Designing a minibinder against Rap1a

A surface that mixes greasy side chains with charged ones poses a chemical problem: a binder must cover the first kind without stranding the second away from water or an opposite charge. The site considered here, on a bacterial Rap1a immunity protein domain-containing protein, sets leucine, methionine and phenylalanine among lysines and arginines.

Target sequence: MKTTYRSLTALPLILMLSGNAYALSGQDYLDKCKEAITTPLEKETAQQAVNRALDAGSCGGFLGGTLGGMNLVGNMLLHKKALKRNFVCLDEGKQINELLKEFLVYLEGKPKNLEAPVQMHIFNHFSRKYHCKPIEKQ

Starting binder, 68 residues: MPVFDTPEEVEFLFDLAEEILQSQETEKNFKLFVDFFETAAEYLPPDDKPRFLKLIDELVEEFYKRNG

All structures and binding effects here come from computation, not experiment. Each variant is built on and compared with the template, the best design so far. Mutations are always in the binder and carry forward only when the template changes.

What happens when Gln24 to Ile is combined with Leu32 to Ala?

Result: Computed binding goes down. Gln24, in a loop, hydrogen-bonds to the backbone of target Ala82, which the isoleucine side chain cannot do. Alanine in helix 2 also gives up the faint target contacts of Leu32. The lost hydrogen bond is a plausible cause, but the mutations are not tested separately.

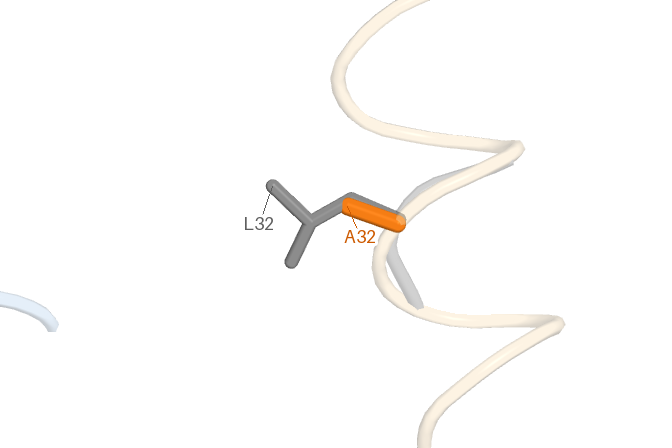
Leu32 to Ala, with the old side chain gray, the new one orange, and no target residue (blue in other close-ups) near enough to draw. In every panel, a dashed line is a polar contact in that particular model; some don't hold up in repeat predictions, and the text doesn't count them.

How does Leu16 to Phe, in helix 1, affect the interface?

Result: Computed binding stays about level. Leucine rests against target Phe123, and the larger ring reaches target Phe87 as well, without evident benefit.

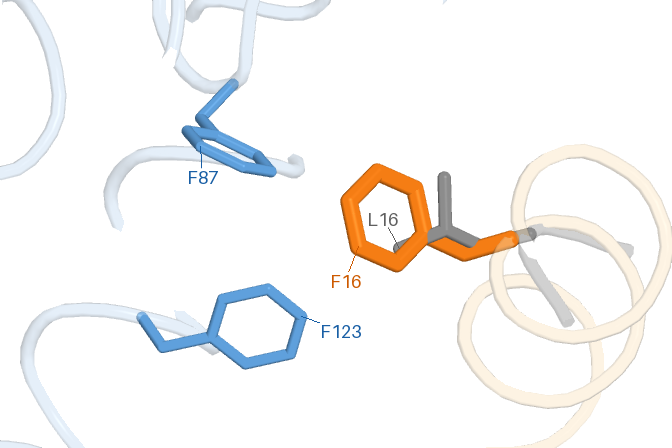
Leu16 to Phe, beside target Phe87 and Phe123.

What does Pro2 to Gly do in the N-terminal loop?

Result: Computed binding goes up, and this variant becomes the template. The binder shifts, losing the hydrogen bonds from the Pro2 backbone and from Asp5 to target Asn113. Gly2 only grazes target Ala116 and His121, while binder Met1 moves to target Glu115. These contacts do not explain the gain, though glycine's flexibility may let the loop settle more comfortably.

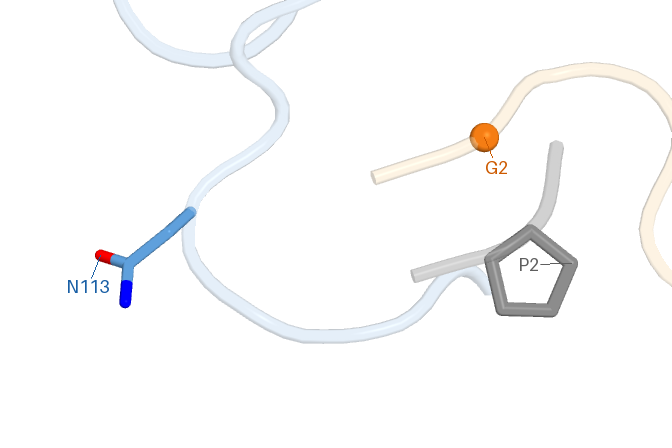
Pro2 to Gly, near target Asn113.

What follows from Leu16 to Gln?

Result: There is little change in computed binding. Glutamine lies against target Phe123 as leucine does, so this position apparently accepts a neutral polar side chain.

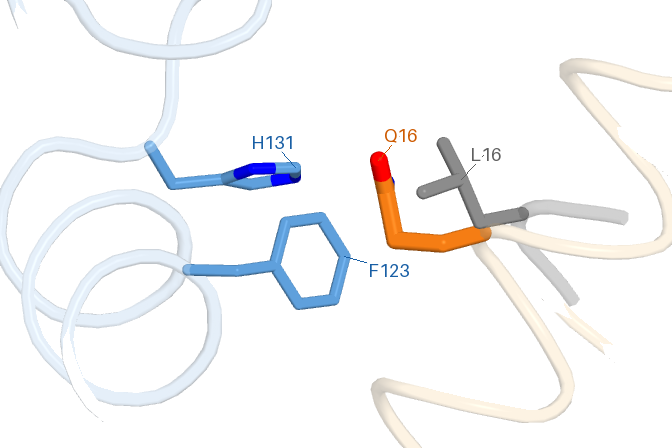
Leu16 to Gln, with target Phe123 and His131.

How does the binder fare with Asp5 to Leu and Leu16 to Met?

Result: Computed binding goes down sharply, and the variant cannot be placed reliably on the target. In the template, Asp5 of the N-terminal loop forms a salt bridge with target Lys110, which leucine cannot supply. Since position 16 tolerates both Phe and Gln, the lost charge is the likelier cause.

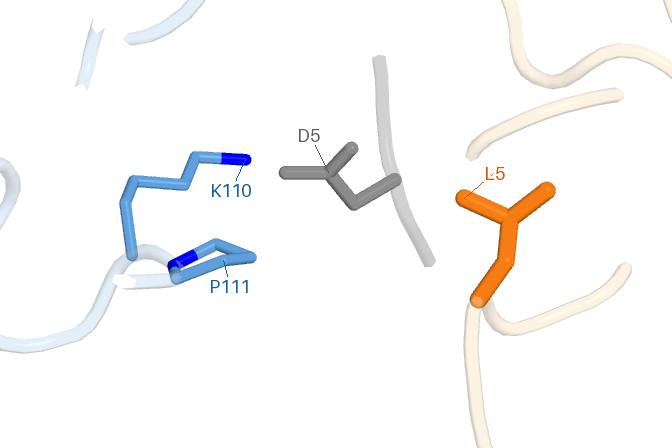
Asp5 to Leu, with target Lys110 and Pro111.

What is the effect of Tyr43 to Glu, in helix 2?

Result: Computed binding goes a long way down. The tyrosine ring covers target Ala116, Pro117 and Met120, whereas glutamate merely brushes the first two. The binder shifts and its Phe4 leaves target Phe123. A charged carboxylate is probably a poor cover for this nonpolar patch, and regained hydrogen bonds to target Asn113 do not compensate.

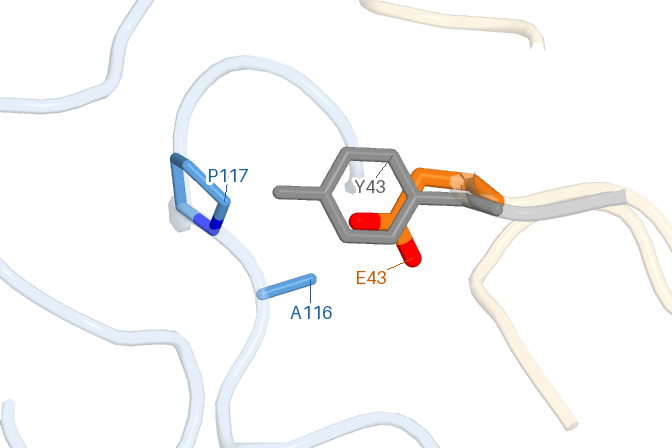
Tyr43 to Glu, beside target Ala116 and Pro117.

What comes of pairing Met1 to Tyr with Tyr64 to Phe?

Result: The pair sends computed binding down. The first residue trades contact with target Glu115 for target Lys112, while position 64, in helix 3, has no lasting target contact either way. The contacts offer no clear explanation, and either mutation could be responsible.

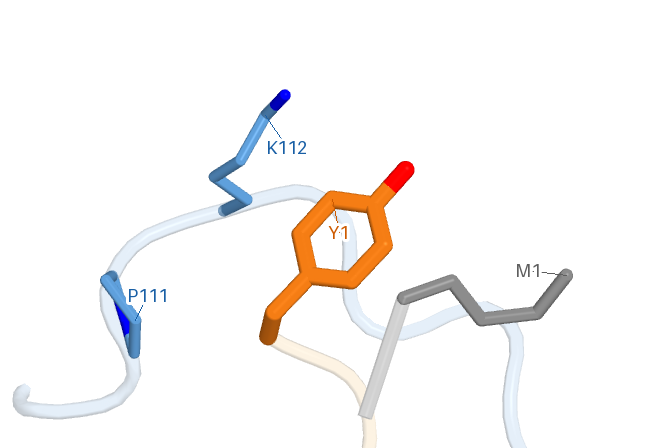
Met1 to Tyr, with target Pro111 and Lys112.

How do Val34 to Met and Phe36 to Lys act together in helix 2?

Result: Computed binding goes down steeply, with no trustworthy placement of the binder. In the template, Val34 makes no regular target contact, but Phe36 lies against target Phe123. A charge at that nonpolar contact may be the trouble, although Met34 could also disturb the binder's fold.

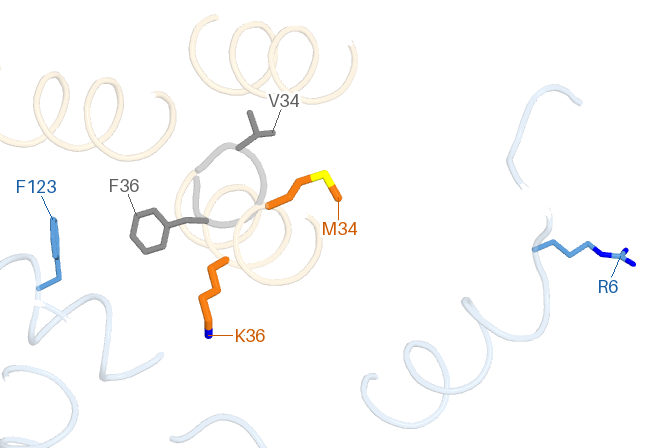
Phe36 to Lys and Val34 to Met, with target Arg6 and Phe123.

Where does Glu9 to Met, in helix 1, lead?

Result: Computed binding goes down. Glu9 forms salt bridges with target Lys110 and Arg128 and a hydrogen bond with target Asn124. Methionine touches target Phe123, Asn124, Ser127 and Arg128 but makes none of those bonds. The binder shifts, and its Val3 and Asp5 also lose their bonds to target Lys110. Extra packing seems a poor exchange for this polar network.

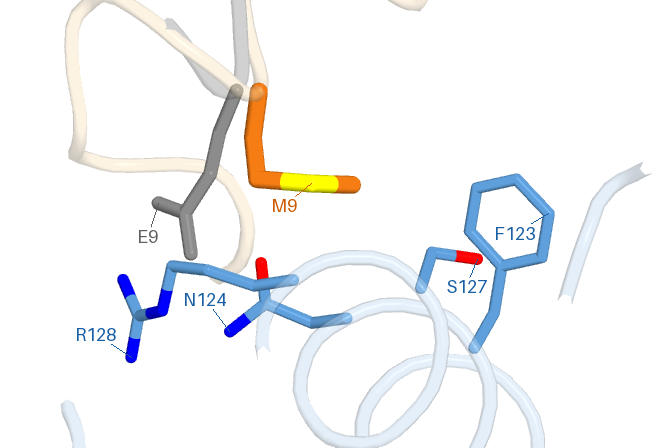
Glu9 to Met, among target Phe123, Asn124, Ser127 and Arg128.

What happens with Ser23 to Ile and Val60 to Thr?

Result: Computed binding goes up, so both mutations enter the template. Ser23, in helix 1, hardly reaches target Ala82 and Lys84. Isoleucine nestles against target Leu83 and Lys84, and binder Glu19 also gains contact with that lysine. Position 60, in helix 3, has no persistent target contact before or after. Better nonpolar packing at position 23 is the likely reason, though no variant isolates it.

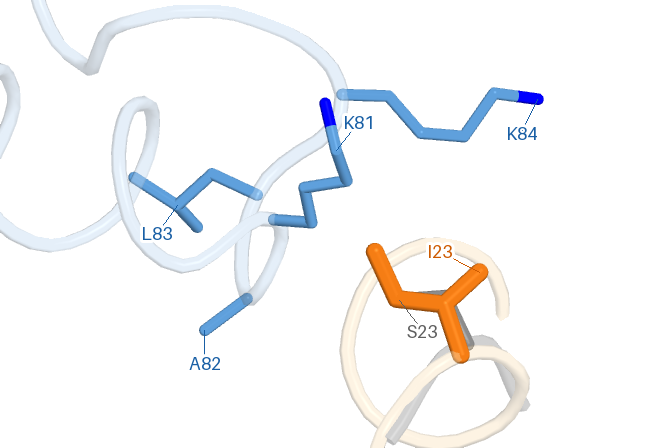
Ser23 to Ile, beside target Lys81, Ala82, Leu83 and Lys84.

How does the interface respond to Glu19 to Ser, in helix 1?

Result: This mutation takes computed binding down. Glutamate leans on target Lys84 and forms a salt bridge with target Arg85. Serine, short and uncharged, holds neither, which probably accounts for the decline.

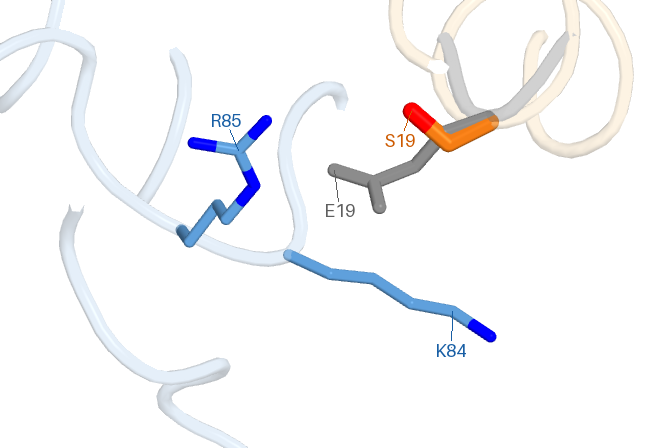
Glu19 to Ser, near target Lys84 and Arg85.

What does Phe36 to Met do?

Result: Computed binding holds roughly steady, although both position 36 and binder Phe4 lose contact with target Phe123. The ring at position 36 therefore seems dispensable when its replacement is nonpolar.

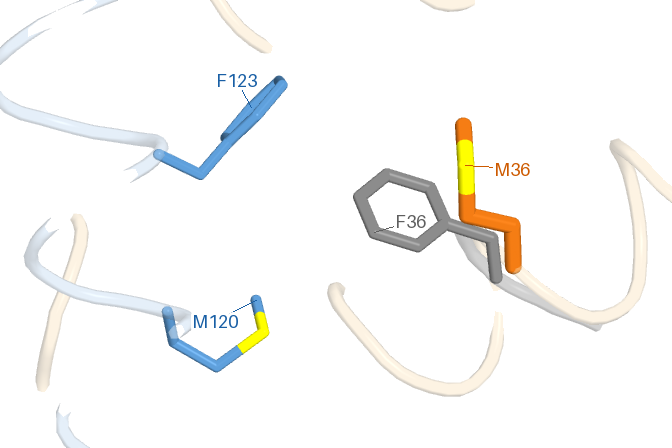
Phe36 to Met, with target Met120 and Phe123.

What is the effect of the charge reversal Glu18 to Arg, in helix 1?

Result: Computed binding is essentially unchanged. Unlike neighboring Glu19, this residue makes no sustained target contact, and neither does its replacement, so its charge appears to matter little.

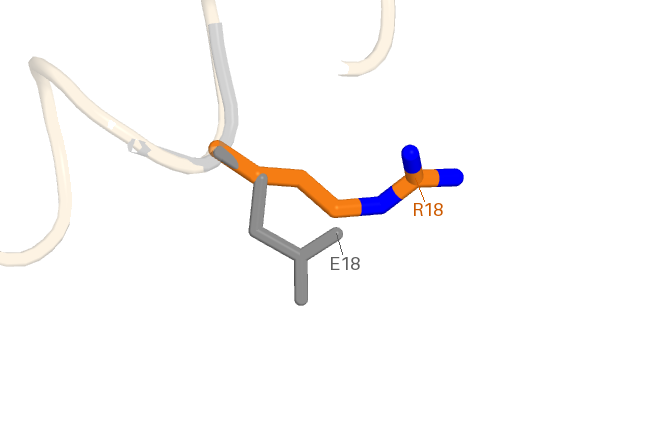
Glu18 to Arg, with no target residue near enough to draw.

How does Glu9 to Asp work alongside Leu16 to Arg?

Result: Together they bring computed binding down. Aspartate keeps the salt bridges to target Lys110 and Arg128 and the hydrogen bond to target Asn124, but the shorter side chain loses glutamate's packing. Arg16 leaves target Phe123 and sits close to the like charge of target Arg85. Repulsion, reduced packing or both could explain the drop.

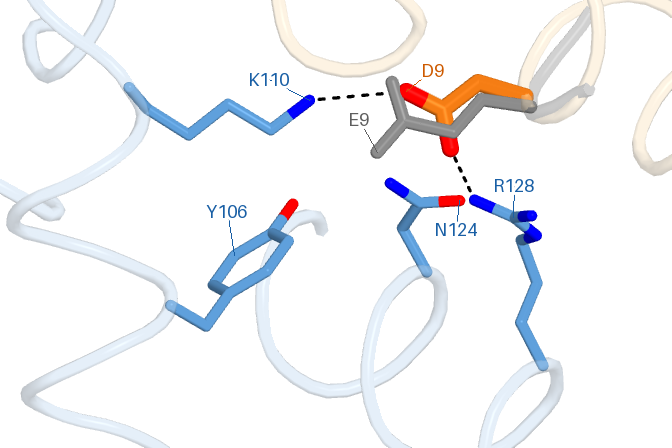
Glu9 to Asp, with target Tyr106, Lys110, Asn124 and Arg128.

What results from Asn29 to Gly with Phe36 to Lys?

Result: Computed binding goes down heavily. Glycine removes a glancing contact between helix 2 and target Ala82, and may loosen that helix. The binder shifts, with Lys36 meeting target Leu17 and Ser18 instead of Phe123. Both Lys36 variants fare badly while methionine is tolerated, which points to the charge, although lysine is never tested alone.

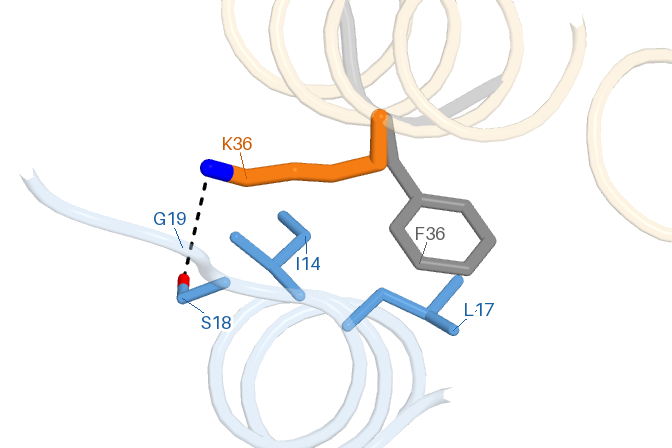
Phe36 to Lys, with target Ile14, Leu17, Ser18 and Gly19.

What does Val3 to Tyr do in the N-terminal loop?

Result: Computed binding goes far down, and no dependable bound arrangement emerges. Val3 fits against target Met120, His121 and Asn124 while its backbone hydrogen-bonds to target Lys110 and Asn124. Tyrosine is probably too bulky for this space and may pull the backbone away from those partners.

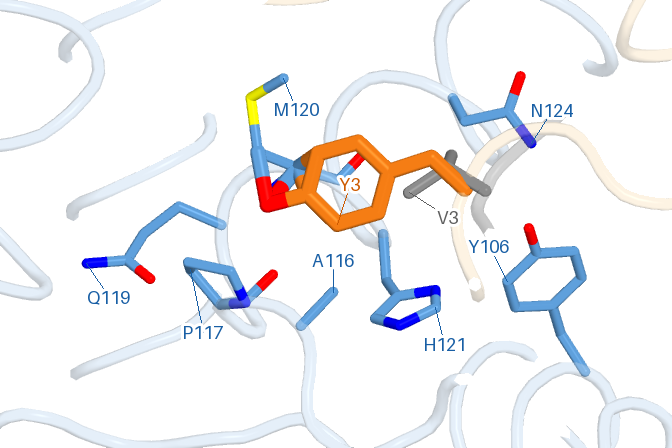
Val3 to Tyr, amid target residues including Tyr106, Met120, His121 and Asn124.

The best design overall carries Pro2 to Gly, Ser23 to Ile and Val60 to Thr. Its computed binding is far above that of the starting binder, and its interface is predicted with confidence.

Final sequence: MGVFDTPEEVEFLFDLAEEILQIQETEKNFKLFVDFFETAAEYLPPDDKPRFLKLIDELTEEFYKRNG

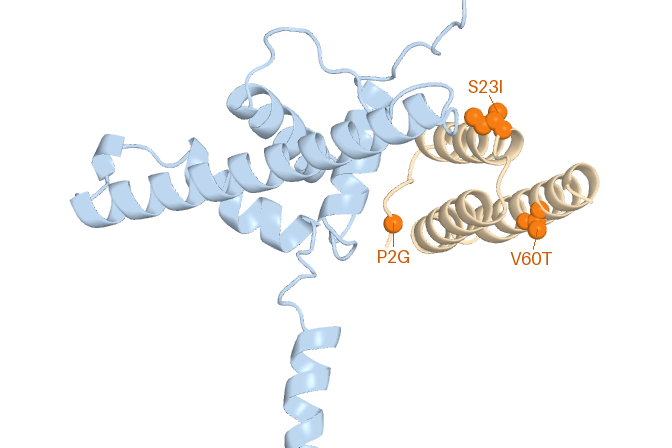
The final complex, with the target pale blue, the binder pale orange and side chains that differ from the start as orange spheres.

For this target, the predictions favor acidic binder residues facing its basic ones: Asp5 at Lys110, Glu9 between Lys110 and Arg128, and Glu19 at Arg85. On the nonpolar surfaces they favor a compact Val3 and an aromatic Tyr43 around target Met120, and probably Ile23 against target Leu83. Flexible Gly2 is preferred to proline, and Gln24 seems worth keeping for its hydrogen bond to target Ala82.

Near target Phe123 the predictions allow more choice, accepting Leu, Phe or Gln at binder position 16 and Phe or Met at 36. They argue against bulk at position 3, removal of the interface acids, negative charge at 43 and, less certainly, positive charge at 16 or 36.